Side-chain replacements in an antibody Fv modelled against a polygalacturonase inhibitor-like protein

The target is a polygalacturonase inhibitor-like protein from Trifolium medium, possibly a single domain of it.

Target sequence: MLAFDMGRLEFSKTLKHLDVSHNRVYGKLPEGVTNLEWLDVSYNRLCGEIPKGGIVQAMGRKSYSHNKCLCGSPLPSCKKYM

Starting Fv, numbered sequentially along each chain: VH: EVQLVESGGGLVQPGGSLRLSCSASGFTFSKNYMHWVRQVPGKGLVWISFTDPGGDLIAYADSVRGRFIISRDNAKNTLYLEMNNLRGEDTAVYYCARLRFPHYDWGQGTLVTVSS VL: DIQLTQSPDSLAVSLGERATINCKSSQSLYDIFLDKNLLNWYQQRPGQPPRLLIHWASNRASGVPDRFSGSGFGTDFTLTITSLQAEDVAIYYCQQALIGMLTFGQGTKLEIK

All structures and binding effects described here are computed, not measured.

The first step combines three replacements: VH Gly55 to Ile, VH Leu57 to Tyr and VL Gly100 to Pro. The variant ranks lower than the starting Fv, which remains the working design. Originally, VH Leu57 rests against target Phe11 and Leu18, VH Gly55 grazes target Ser12, and VL Gly100 lies lightly against target Leu2, Ala3 and Phe4. The variant cannot be placed reliably on the target. Losing flexible glycines may strain the loops, but no single replacement can be blamed.

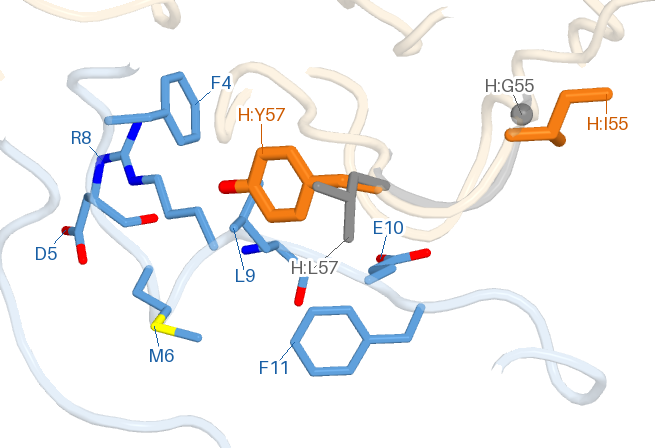
VH Leu57 to Tyr and VH Gly55 to Ile are overlaid on the earlier pose near target Leu9, Glu10 and Phe11, with old side chains gray, new ones orange and target residues blue. These views use one predicted model apiece and draw its polar contacts as dashes; the discussion ignores those that don't recur across predictions.

The second step changes VL Ile99 to Thr, in CDR-L3. It is expected to help, and the variant becomes the working design. The isoleucine lies against target Met1 and Leu2 and makes a backbone hydrogen bond with target Ala3. The smaller, more polar threonine sits against target Tyr26 instead, and the bond to Ala3 passes to VL Gly100. VL Leu98 loses its contact with Ala3, while VL Asp1 is no longer close to the like-charged target Asp5. The gain may come from this resettling of the interface as much as from the threonine's own contact.

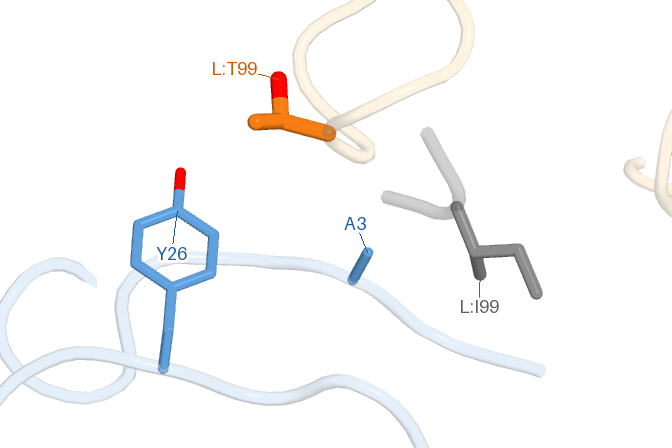
VL Ile99 to Thr is shown with target Ala3 and Tyr26, the old binder overlaid on the new pose.

Next, VL Asp31 to Glu, in CDR-L1, leaves the ranking about the same and is not kept. The aspartate forms salt bridges with target Arg24 and Arg45. Glutamate retains the bridge to Arg45 and simply lies against Arg24, so this basic patch seems to accept a longer acid without favoring it.

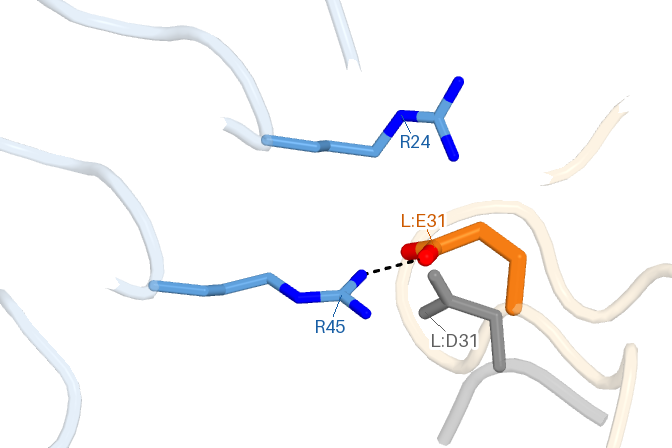
VL Asp31 to Glu is shown with target Arg24 and Arg45.

With VL Asp31 to Gly, the Fv is predicted to bind much more weakly, and the aspartate stays. Glycine has no side chain to pair with target Arg24 and Arg45, and no dependable binding pose emerges. Either the missing charge or a looser loop could be responsible.

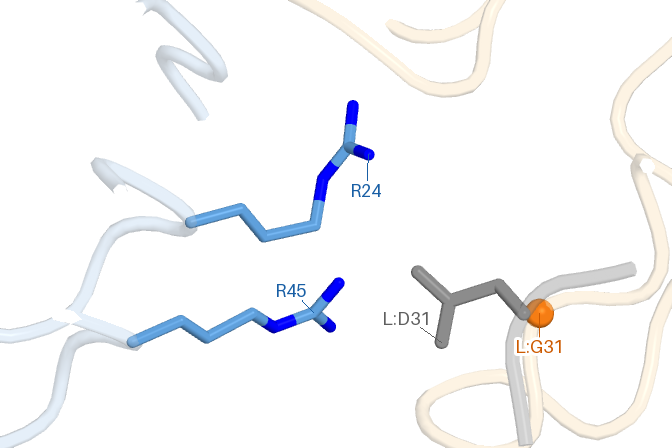
VL Asp31 to Gly is overlaid on the earlier pose beside target Arg24 and Arg45.

The fifth step, VH Leu57 to Phe in CDR-H2, makes little predicted difference and is set aside. The ring keeps the leucine's contacts with target Phe11 and Leu18 and also reaches target Leu2, Leu9 and Val20. This hydrophobic surface appears to have room for an aromatic group, though the contacts do not explain why covering more of it brings no gain.

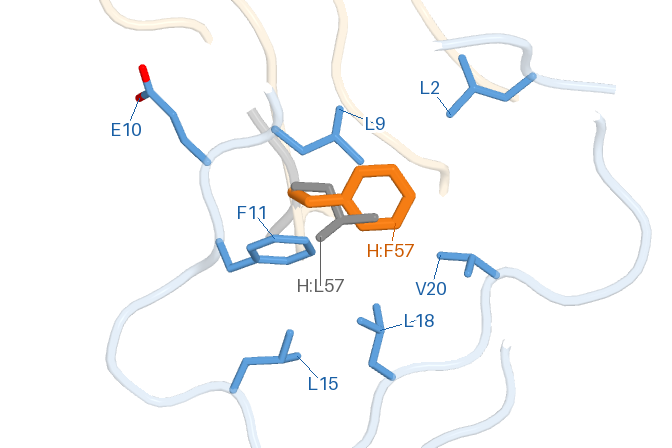
VH Leu57 to Phe is shown among target Leu2, Leu9, Phe11, Leu18 and Val20.

Replacing VL Asp31 with Gln makes the modelled interaction much weaker, so the working design is unchanged. The salt bridges to target Arg24 and Arg45 are no longer possible, and the position of the Fv becomes uncertain. Glutamine is close in size to the tolerated glutamate but neutral, which suggests that charge is what matters.

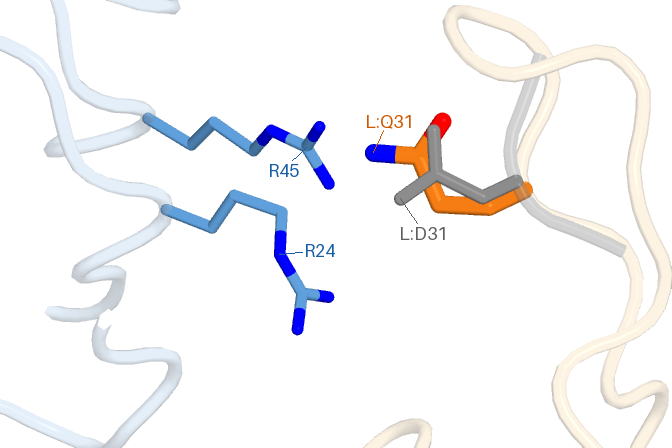
VL Asp31 to Gln is overlaid on the earlier pose beside target Arg24 and Arg45.

In the same loop, VL Phe33 to Asp ranks about level with the working design and is not adopted. The phenylalanine lies against target Arg45, and the aspartate forms a salt bridge with that same residue. The new charge pair may only just repay the lost ring contact and the cost of drawing an acid away from water.

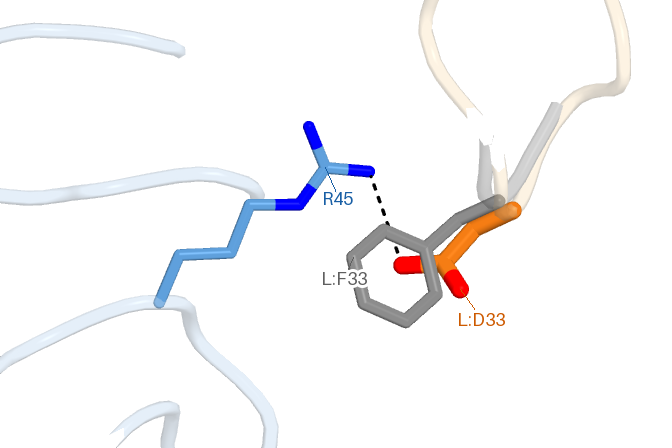
VL Phe33 to Asp is shown with target Arg45.

The eighth step changes VL Asp31 to Asn. It is expected to hurt greatly and is discarded. Asparagine has nearly the shape of aspartate but cannot form its salt bridges with target Arg24 and Arg45, and the complex has no well-defined pose. Taken with the glycine, glutamine and glutamate results, this points to a need for negative charge at VL position 31.

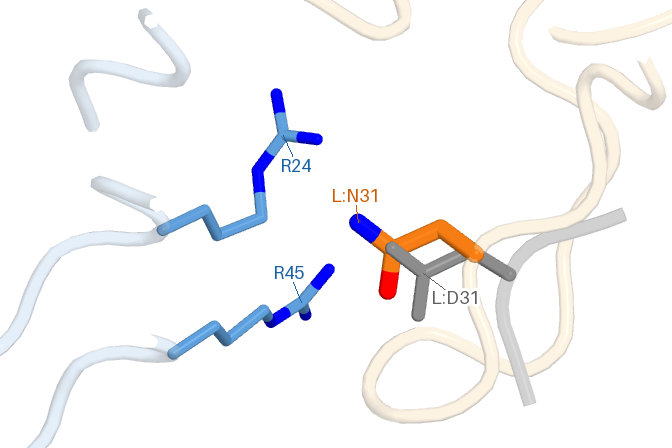
VL Asp31 to Asn is overlaid on the earlier pose beside target Arg24 and Arg45.

For VH Ala59 to Tyr, the ranking is far lower, and the alanine is retained. Its methyl group sits against target Phe4, whereas the tyrosine variant yields no trustworthy placement. A plausible reading is that the space beside Phe4 is too tight for a large ring.

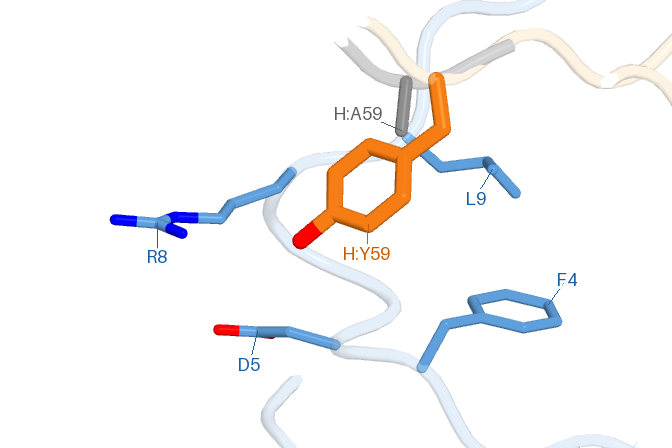
VH Ala59 to Tyr is shown with target Phe4, Asp5, Arg8 and Leu9.

Changing VL Leu98 to Phe has no appreciable predicted effect and is not carried forward. Both residues hydrogen-bond to target Arg24 through their backbone, which probably explains why the choice between these side chains matters little.

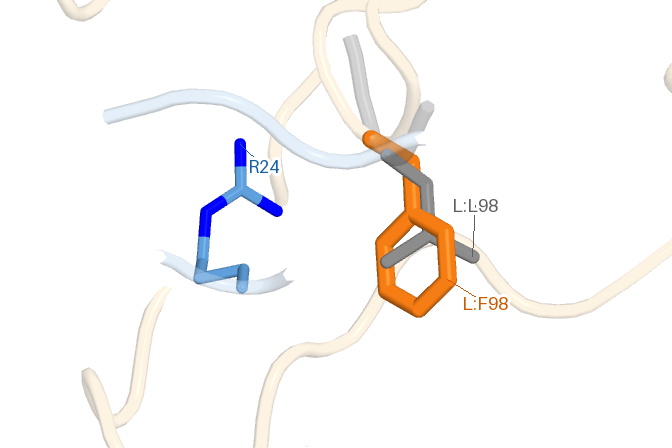
VL Leu98 to Phe is shown with target Arg24.

The eleventh step replaces VH Ile58 with Met. This variant is predicted to bind much more tightly and becomes the working design. The backbone hydrogen bond with target Glu10 is preserved, and the methionine adds a contact with target Phe11. Its long, flexible, unbranched side chain likely reaches a ring that isoleucine cannot. Elsewhere, VH Arg100 gains a hydrogen bond to the backbone of target Met1.

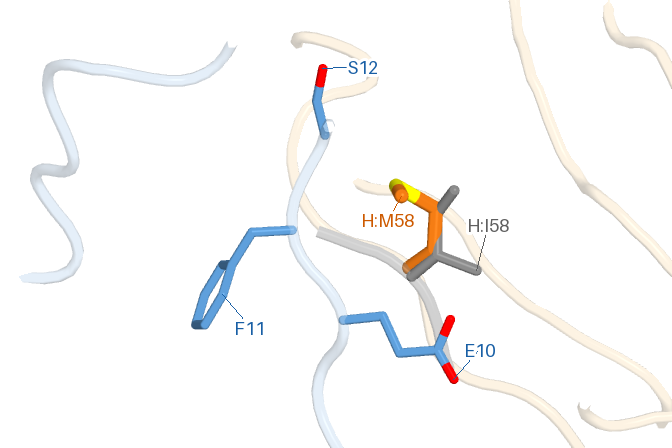
VH Ile58 to Met is shown with target Glu10, Phe11 and Ser12.

With VL Gly100 to Ala, the modelled interaction is essentially unchanged, and the working design keeps its glycine. Alanine preserves the backbone hydrogen bond with target Ala3 and brings a methyl group against target Phe4, while the bond from VH Arg100 to target Met1 disappears. These small effects may offset each other.

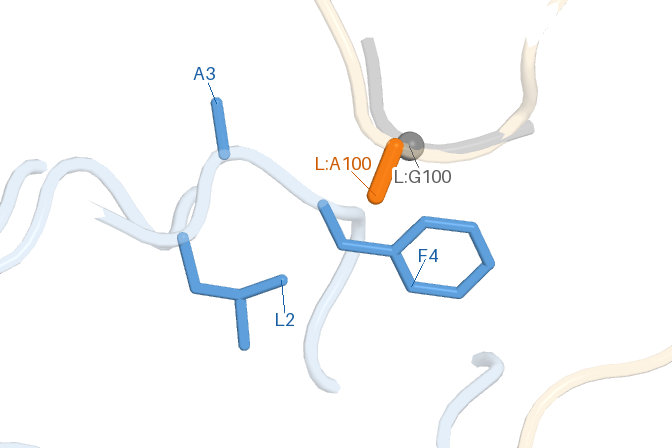
VL Gly100 to Ala is shown with target Leu2, Ala3 and Phe4.

Back in CDR-H2, VH Asp56 to Tyr ranks lower and is dropped. Like the aspartate, tyrosine makes a backbone hydrogen bond with target Ser12 and touches target Leu15, and it also leans against Ser12. The bond from VH Arg100 to target Met1 is lost, but that happened without a net penalty in the previous step, so the contacts leave the decline unexplained.

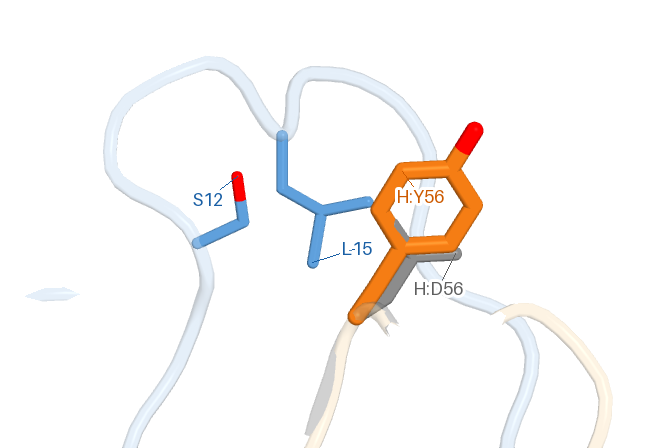
VH Asp56 to Tyr is shown with target Ser12 and Leu15.

VH Asp56 to Gly is expected to hurt, and the aspartate again stays. The backbone bond to target Ser12 survives, but the contact with target Leu15 and the bond from VH Arg100 to target Met1 both go, while VH Leu57 picks up target Leu9. Since a larger and a smaller neutral residue both fall short, the aspartate may contribute through its charge or by shaping the loop.

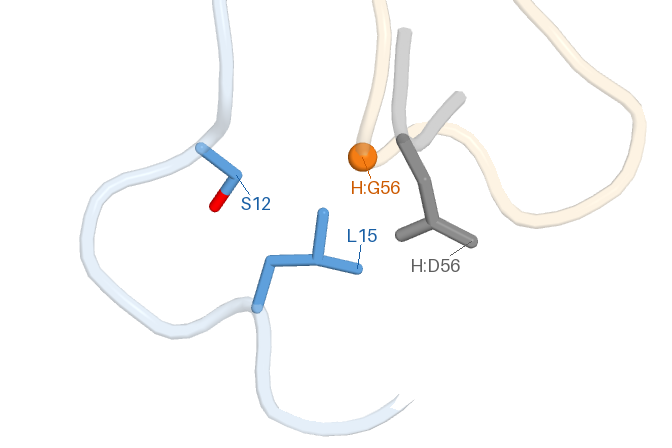
VH Asp56 to Gly is shown with target Ser12 and Leu15.

The fifteenth step combines VL Phe33 to Glu, VL Gly100 to Ala and VL Met101 to Asp. The modelled interaction gets stronger, and all three enter the working design. VL Glu33 trades the ring's contact with target Arg45 for a salt bridge with target Arg24. VL Ala100 keeps the backbone bond to target Ala3 and touches target Phe4. VL Asp101 stays against Phe4 and forms a salt bridge with target Arg8, which the methionine merely touches, while VH Asp62 loses its own bridge to Arg8. Because the alanine alone makes little difference, the new acids are plausible contributors, but neither is tested by itself and the gain belongs to the combination.

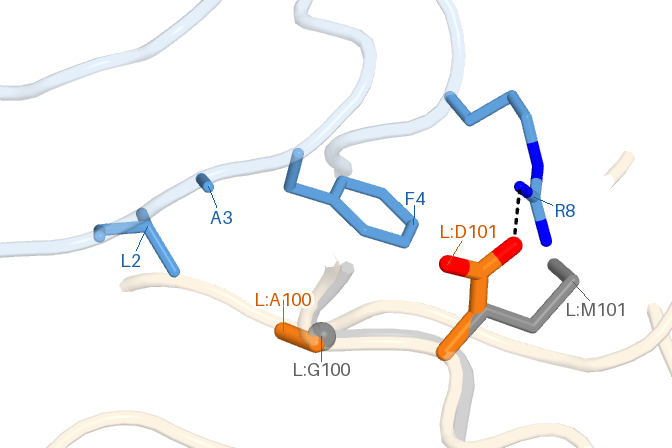
VL Gly100 to Ala and VL Met101 to Asp are shown with target Leu2, Ala3, Phe4 and Arg8.

The sixteenth step changes VL Thr99 to Ile. The variant is predicted to bind more weakly, so threonine is retained. Both side chains lie against target Tyr26, and the contacts alone do not account for the difference. The result agrees with the second step, suggesting that the smaller, more polar residue suits this site better.

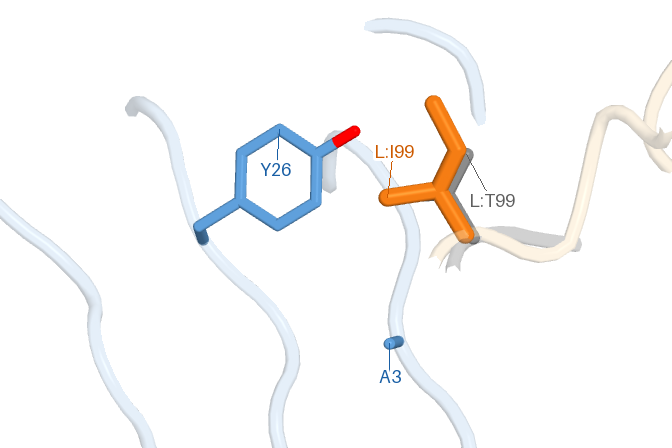
VL Thr99 to Ile is shown with target Ala3 and Tyr26.

The best design overall is that of the fifteenth step, carrying VH Met58 and VL Glu33, Thr99, Ala100 and Asp101. It ranks far higher than the starting Fv, and its interface is predicted with moderate confidence.

Final sequence: VH: EVQLVESGGGLVQPGGSLRLSCSASGFTFSKNYMHWVRQVPGKGLVWISFTDPGGDLMAYADSVRGRFIISRDNAKNTLYLEMNNLRGEDTAVYYCARLRFPHYDWGQGTLVTVSS VL: DIQLTQSPDSLAVSLGERATINCKSSQSLYDIELDKNLLNWYQQRPGQPPRLLIHWASNRASGVPDRFSGSGFGTDFTLTITSLQAEDVAIYYCQQALTADLTFGQGTKLEIK

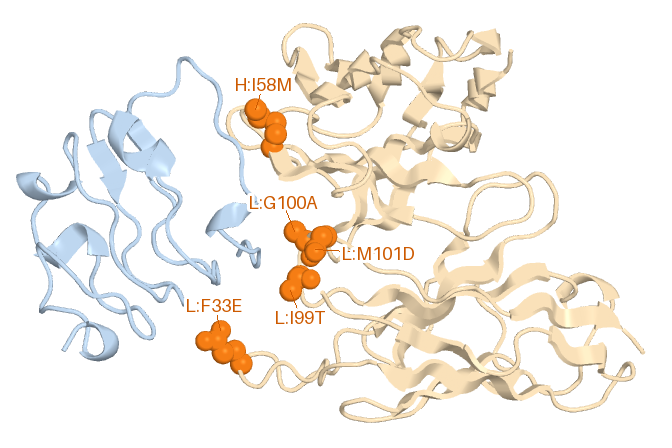
The whole final complex is shown with the target pale blue, the binder pale orange and side chains that differ from the start as orange spheres.

Against this target, the predictions favor a binder that covers the hydrophobic residues near the N-terminus and offers acids to the neighboring arginines. VH Tyr33 and Phe50 cover target Leu2, with Phe50 also meeting target Phe4 and Leu9. Target Phe11 is best served by methionine at VH 58, alongside leucine or phenylalanine at VH 57. Small residues suit VH 59 and VL 100 beside Phe4, and threonine is preferred at VL 99 beside target Tyr26. Backbone hydrogen bonds from VH 56, VH 58 and VL 100 hold target Ser12, Glu10 and Ala3, respectively.

The clearest predicted requirement is an acid, aspartate or glutamate, at VL 31, facing target Arg24 and Arg45. Further acids at VL 33 and VL 101, pairing with target Arg24 and Arg8, are favored as part of a combination. The predictions argue against neutralizing VL 31, placing a bulky ring at VH 59, exchanging VH Asp56 for tyrosine or glycine, and returning isoleucine to VL 99.